Q: The target is the ribonuclease VapC: MMSPRLVLDTNVLVSALLFRSASLAWLRTAWQSGSIRPLASRETVSELLRVLTYPKFGLTVADREDLLADYLPWCETVLIPVPPPAVPDCHDPFDQPFLVLALAGHATALLTGDRDLLVLADDVPIPILTAADMKTRLTVTPEKR

The starting design is a 69-residue minibinder: QRRLRVMRLLRRFLKRLFKALLPRARRERRRRGGGRPLSEEEIIEAKLAAFDAFAVMKREVEREFERQQ

Co-folded model of the target and the binder:
Amino acid sequence: MMSPRLVLDTNVLVSALLFRSASLAWLRTAWQSGSIRPLASRETVSELLRVLTYPKFGLTVADREDLLADYLPWCETVLIPVPPPAVPDCHDPFDQPFLVLALAGHATALLTGDRDLLVLADDVPIPILTAADMKTRLTVTPEKR
Amino acid sequence: QRRLRVMRLLRRFLKRLFKALLPRARRERRRRGGGRPLSEEEIIEAKLAAFDAFAVMKREVEREFERQQ
Repeated sequence: MMSPRLVLDTNVLVSALLFRSASLAWLRTAWQSGSIRPLASRETVSELLRVLTYPKFGLTVADREDLLADYLPWCETVLIPVPPPAVPDCHDPFDQPFLVLALAGHATALLTGDRDLLVLADDVPIPILTAADMKTRLTVTPEKR
Repeated sequence: QRRLRVMRLLRRFLKRLFKALLPRARRERRRRGGGRPLSEEEIIEAKLAAFDAFAVMKREVEREFERQQ
């Protein structure tokens, strides 16, 4: 079990699931193959469910179920302790569960494109990276075939 | 590949949970005097209940797969 354990923020995850970005499409292949191991908590799944209801995505209930079925079976589920680990305040409180999950789950990294999260990188013990930065790290690191 | 077979089983089970729990929530609502469609919040709560059940079963399926090795 040498695969990096990654927390994907909502925008990264939704973009990967909906094929909205060619630069993020590699994430689906990677978790399906086991090259990365996405982490999930009840709280981050709750946020994903909420965001998938946004009208701009035009998703039926069945579409949302299919997207979740393409993701959750590959996730490691983390139970968040009570009280949760202390994290810096996010500008967007809906981002807090992802930081909490990254700390509680001892993630390899949190992946985000959100500058409000990226600026917190020096304030937490877990790397906060873009998906592109993570892909570059995986390309230069030996991996099992 | 054994991992892929387990993931397909878990995928199928999750989809079954989504379908089973949503109709149940709708039936319970009707019995309590409501006939209106479920709100998005109620649908999300049903899906989270499905996720809770899925997480339990995922552990059991993975343990059984490991035992058969």

How does it sit on the target?

A: All structures and outcomes here are computational estimates, and none has been measured. The binder uses its first and third helices. On helix 1, M7, L14 and F18 cover a target stretch from E65 to W74, while R11 and K15 form salt bridges with target D70 and D66. On helix 3, I44, L48, F51 and F54 lie along a surface that includes target V45, L49, L72 and P73. Binder E40, K47 and D52 pair with target R64, E65 and R42 respectively, and binder K58 hydrogen-bonds to the backbone of target C75.

Q: Taking that as the baseline, to be replaced whenever a step improves on it, what does L10M/F18R do?

A: It is predicted to be strongly deleterious. On helix 1, L10 only grazes target P73, whereas F18 rests against target E65 and L68. The variant cannot be placed reliably, so its contacts are unknown. Trading an aromatic ring for a charge beside a leucine may be the larger problem.

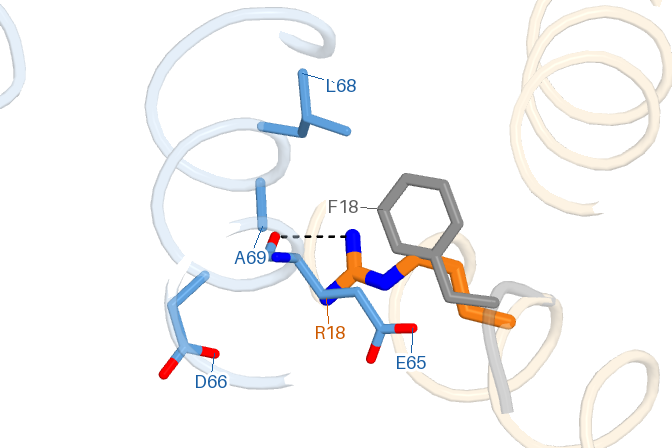
F18R near target E65, D66, L68 and A69, with the old side chain gray, the new one orange and target residues blue. Here and below, any dashes link polar atoms that lie close in one sampled model; a bond that most other predictions lack is treated as absent in the text.

Q: What about L10E/K15E/E40R?

A: This is predicted to be very damaging. Binder K15 and E40 lose their salt bridges to target D66 and R64, and the pose shifts. E15 ends up near the like charge of target D70, R40 hydrogen-bonds to target T53, and E10 finds no steady partner. Binder R11 also loses its bridge to target D70. The acidic stretch plausibly repels the new glutamates.

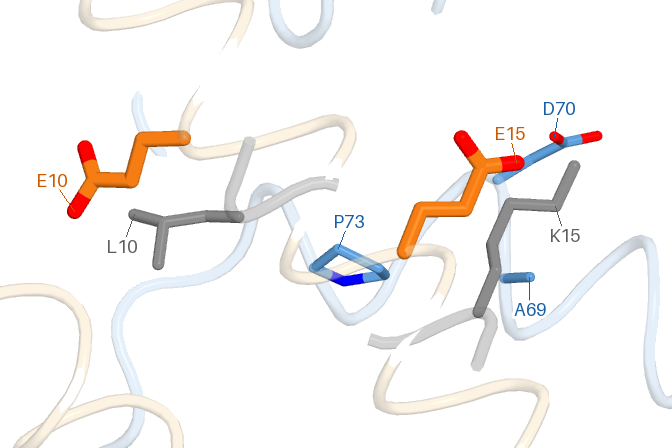
K15E and L10E by target A69, D70 and P73, with the old binder laid onto the new pose.

Q: And L48N/F51A?

A: The pair is predicted to be severely deleterious. In the middle of helix 3, L48 covers target R42, V45, S46 and L49, and F51 meets target R42, V45, L72 and T77. No dependable pose emerges afterwards, probably because asparagine and alanine offer too little nonpolar surface.

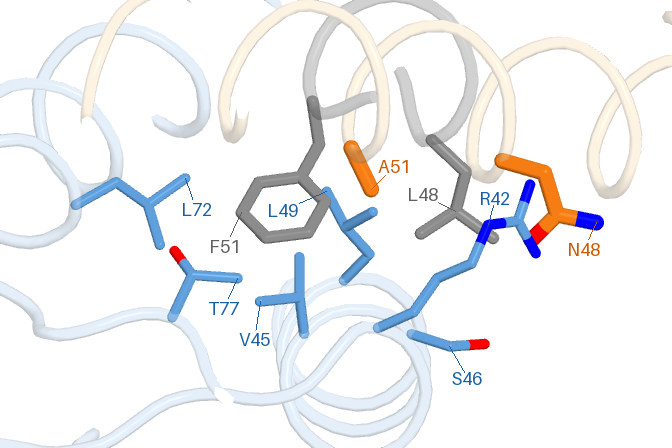
F51A and L48N laid onto the earlier pose, with target R42, V45, S46, L49, L72 and T77.

Q: How does L10N/F18T fare?

A: It is predicted to be highly damaging. Two hydrophobic side chains on helix 1 become small and polar, and the binder's placement turns uncertain. Threonine likely cannot span target E65 and L68 as F18 does, though L10N, near target P73, may contribute.

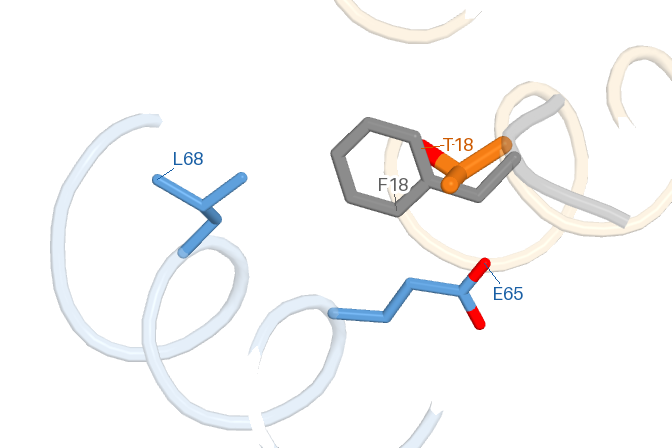
F18T beside target E65 and L68.

Q: What happens with R11K/A55V?

A: This step is predicted to be beneficial, and both edits enter the baseline. On helix 1, K11 keeps the arginine's contact with target A69 and its bridge to target D70. On helix 3, A55 has no steady partner, but V55 reaches target T77. That added packing could explain the gain, although neither edit is tried alone.

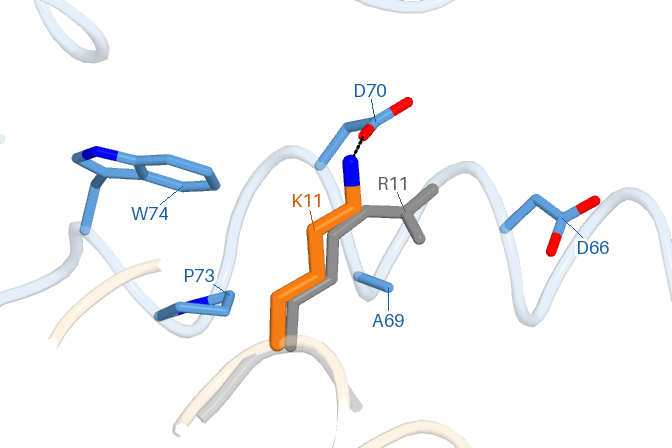
R11K with target D66, A69, D70, P73 and W74.

Q: From there, what does L10I/E40D do?

A: It is predicted to be deleterious. I10 sits more closely against target P73, as do binder M7 and K11. Near the start of helix 3, D40 still touches target T53 but loses the bridge to target R64. Aspartate keeps the charge with one carbon less, so reach may matter here.

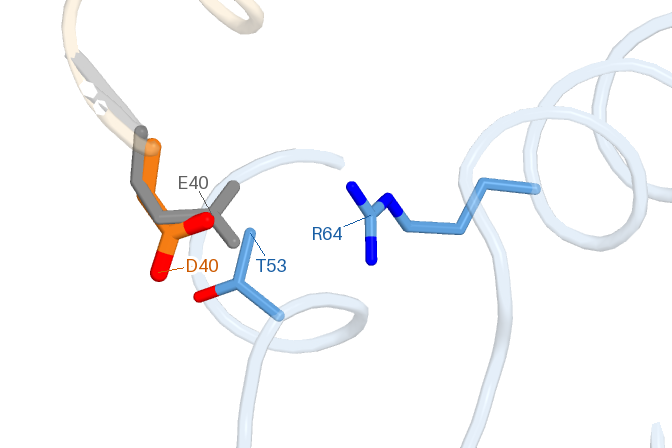
E40D beside target T53 and R64.

Q: And I44L/D52T?

A: These helix 3 edits are predicted to be damaging. L44 touches target L49 just as I44 does, but T52 merely brushes target R42, where D52 forms a salt bridge. Binder F51 also loses touch with that arginine, and binder E40 with target T53. The missing charge pair is a likely cause.

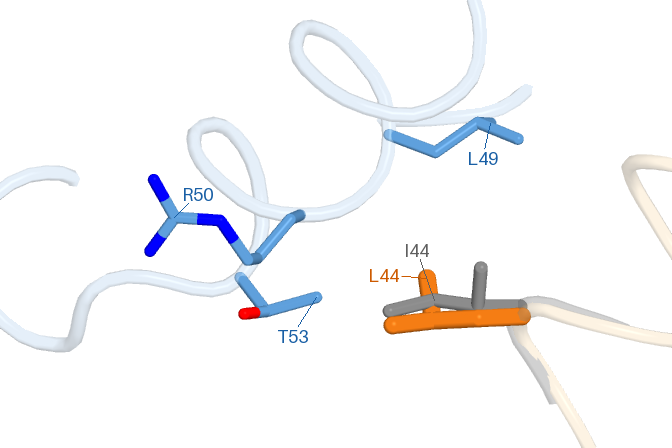
I44L with target L49, R50 and T53.

Q: What comes of K11T/K58L?

A: The combination is predicted to be strongly deleterious. It leaves no trustworthy pose to inspect. Threonine cannot replace the salt bridge from K11 to target D70, and a leucine side chain cannot hydrogen-bond to the backbone of target C75, so each helix presumably loses a polar anchor.

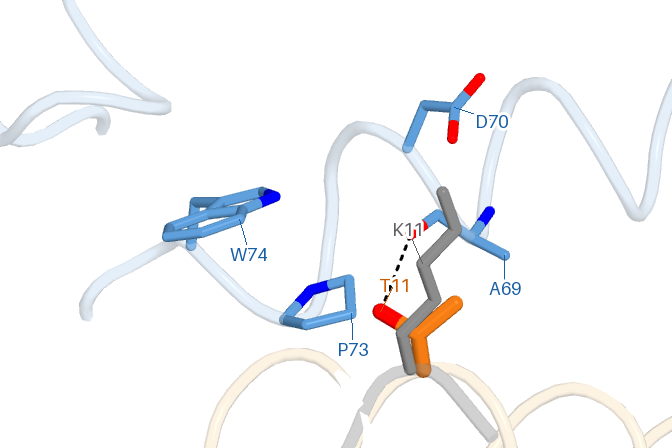
K11T with target A69, D70, P73 and W74.

Q: How about L10R/E40H/R59E?

A: That is predicted to be very damaging. R10 gains a hydrogen bond to the backbone of target P73, but H40 keeps only target T53 and drops the bridge to target R64. Late in helix 3, E59 loses the arginine's faint contact with target T77 and L79. The lost bridge again fits a need for glutamate at binder position 40, though it may not explain the whole decline.

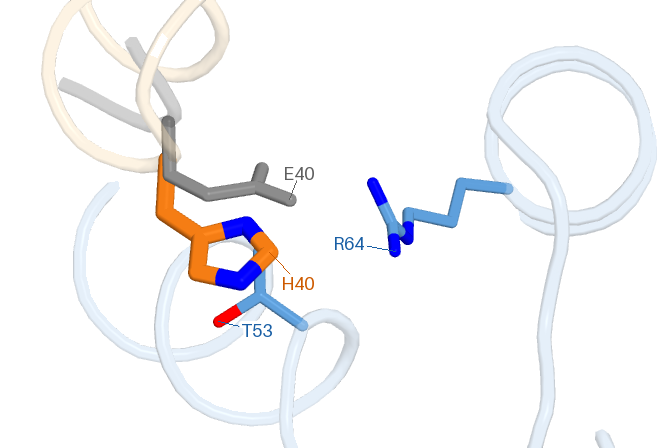
E40H beside target T53 and R64.

Q: What does F18K/F51Y do?

A: It is predicted to be severely deleterious. K18 stays against target E65 but leaves target L68. Y51 retains the phenylalanine's contacts and adds target S41. Elsewhere, binder L14 loses target A69 and binder E40 loses its salt bridge. Uncovering the target leucine may be costly, as may burying the tyrosine's hydroxyl.

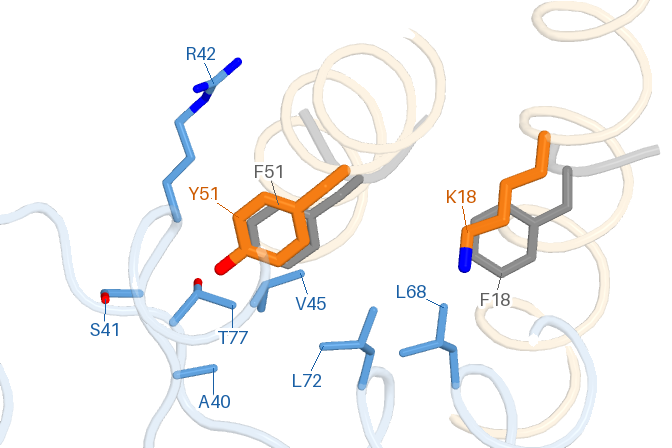
F51Y and F18K with target A40, S41, R42, V45, L68, L72 and T77.

Q: And K11R/I44L/K58H?

A: Together they are predicted to be damaging. R11 keeps the bridge to target D70 and adds target W74, while L44 still meets target L49. At binder position 58, the hydrogen bond moves from the backbone of target C75 to that of P73. Binder E40 loses both target T53 and R64. The threonine contact also disappears with I44L/D52T, which suggests that L44 disturbs its neighbour one turn away.

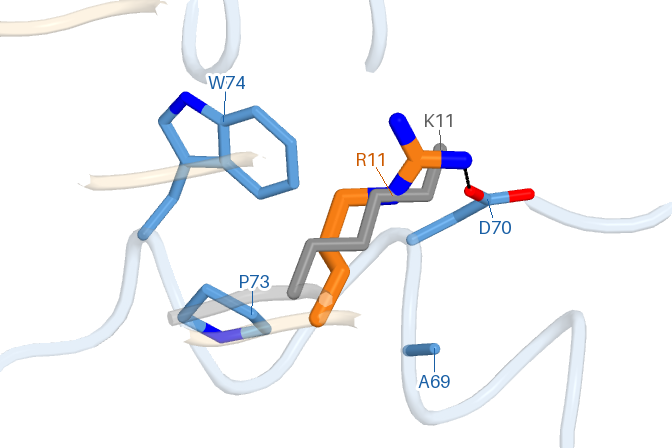
K11R with target A69, D70, P73 and W74.

Q: What about V55P/V56P?

A: The double proline is predicted to be deleterious. P55 still touches target T77, and position 56 has no steady contact either way. Binder F51 gains target S41, while binder K58 comes off target P73. These contacts explain little, but prolines lack the backbone hydrogen that holds a helix together and probably strain helix 3.

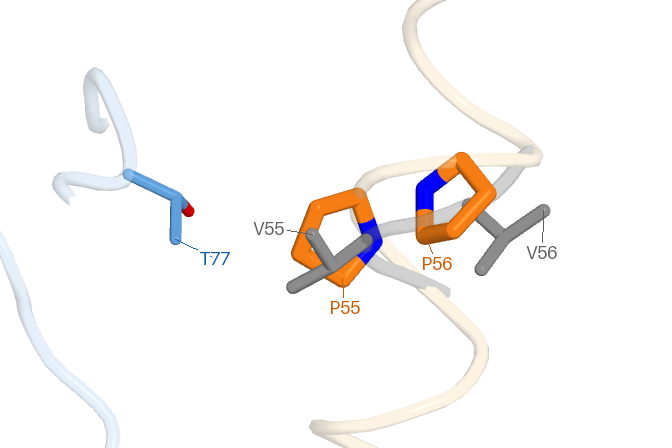
V55P and V56P near target T77.

Q: How does L48A/R59A turn out?

A: It is predicted to be highly damaging. In the baseline, L48 lies against target R42, S46 and L49, whereas R59 only skims target T77 and L79. The variant has no clear placement, and the space left by the leucine is the likelier reason.

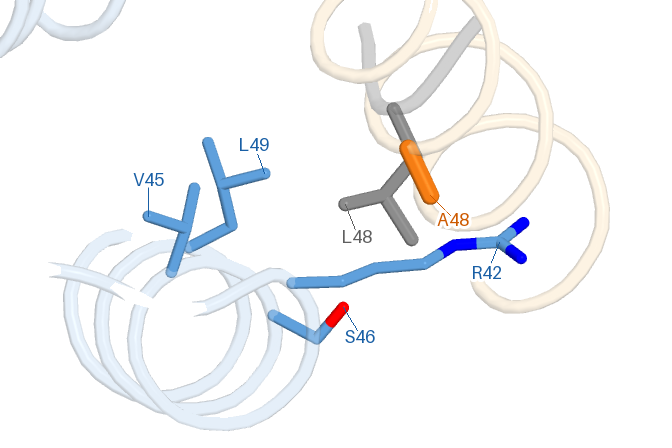
L48A with target R42, V45, S46 and L49.

Q: And E40K/L48K/V55L?

A: This set is predicted to be strongly deleterious. Its pose is too uncertain to read. Judging from the baseline, the lysines would face target R64 and R42, putting like charges where there is a salt bridge and hydrophobic packing. The effect of L55 near target T77 cannot be separated out.

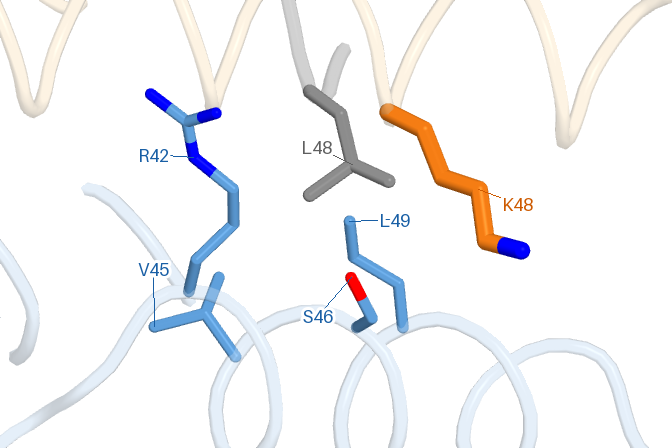
L48K with target R42, V45, S46 and L49.

Q: What does L9G/K47F/K58Q do?

A: It is predicted to be advantageous, and all three edits join the baseline. On helix 3, K47 touches target L49 and forms a salt bridge with target E65. F47 gives up the bridge but nestles among target L49, V61, R64, E65 and L68. Q58 keeps the hydrogen bond to the backbone of target C75 and adds one to target T77, though it no longer rests on target P73. Position 9 on helix 1 has no steady contact before or after, and binder L22 now reaches target E65.

The ring plausibly suits a patch made of aliphatic residues and the carbon stems of charged ones, but the credit belongs to the edits as a group.

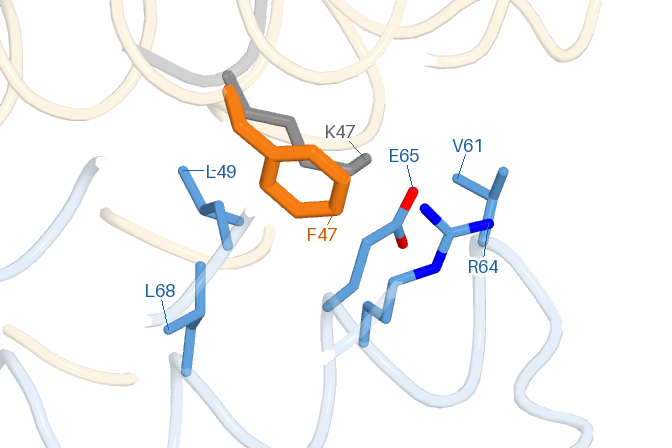
K47F with target L49, V61, R64, E65 and L68.

Q: What about F18Q/E28A?

A: It is predicted to be very damaging. Q18 hardly reaches target E65 and loses target L68, and binder K11 parts from target A69 and D70. Position 28, on helix 2, makes no steady contact with either side chain, so the loss of the ring is the more probable cause.

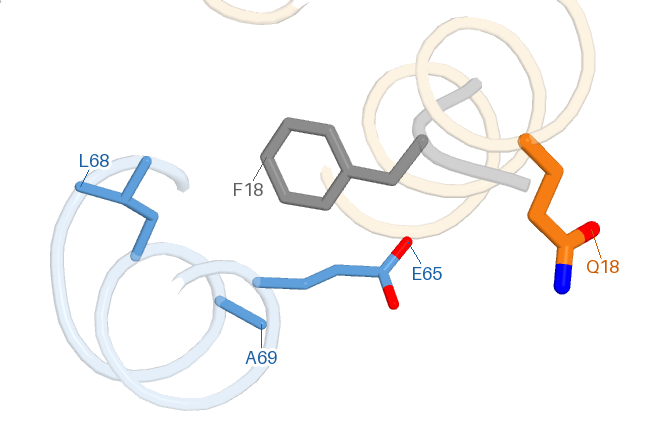
F18Q with target E65, L68 and A69.

Q: Which design comes out best overall?

A: The one carrying L9G/R11K/K47F/A55V/K58Q, which is predicted to be far better than the start and has a confidently modelled interface: QRRLRVMRGLKRFLKRLFKALLPRARRERRRRGGGRPLSEEEIIEAFLAAFDAFVVMQREVEREFERQQ

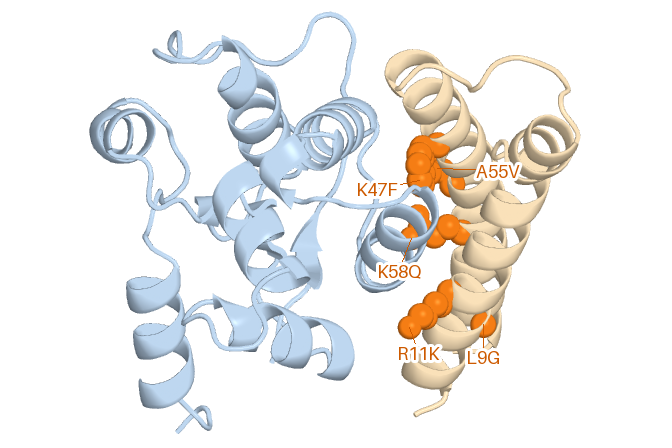
The final complex, with the target pale blue, the binder pale orange and side chains that differ from the start as orange spheres.

Q: So what does this target want from a binder?

A: The predictions favor a hydrophobic core with polar contacts around it. Binder F18 covers target L68, while binder L48 and F51 cover the surface around target R42, V45, L49 and L72. The improved designs extend this packing with V55 on target T77, and then F47 among target L49, V61 and L68.

Around that core, they favor positive side chains at binder positions 11 and 15 for target D70 and D66, a glutamate at 40 for target R64, and an aspartate at 52 for target R42. Binder position 58 appears to suit a hydrogen-bond donor that reaches the backbone of target C75.

They disfavor small, polar or charged replacements at binder positions 18, 48 and 51, shortened or reversed charge partners at the rim, and prolines in helix 3. Since every step combines edits, these preferences for single positions remain inferences.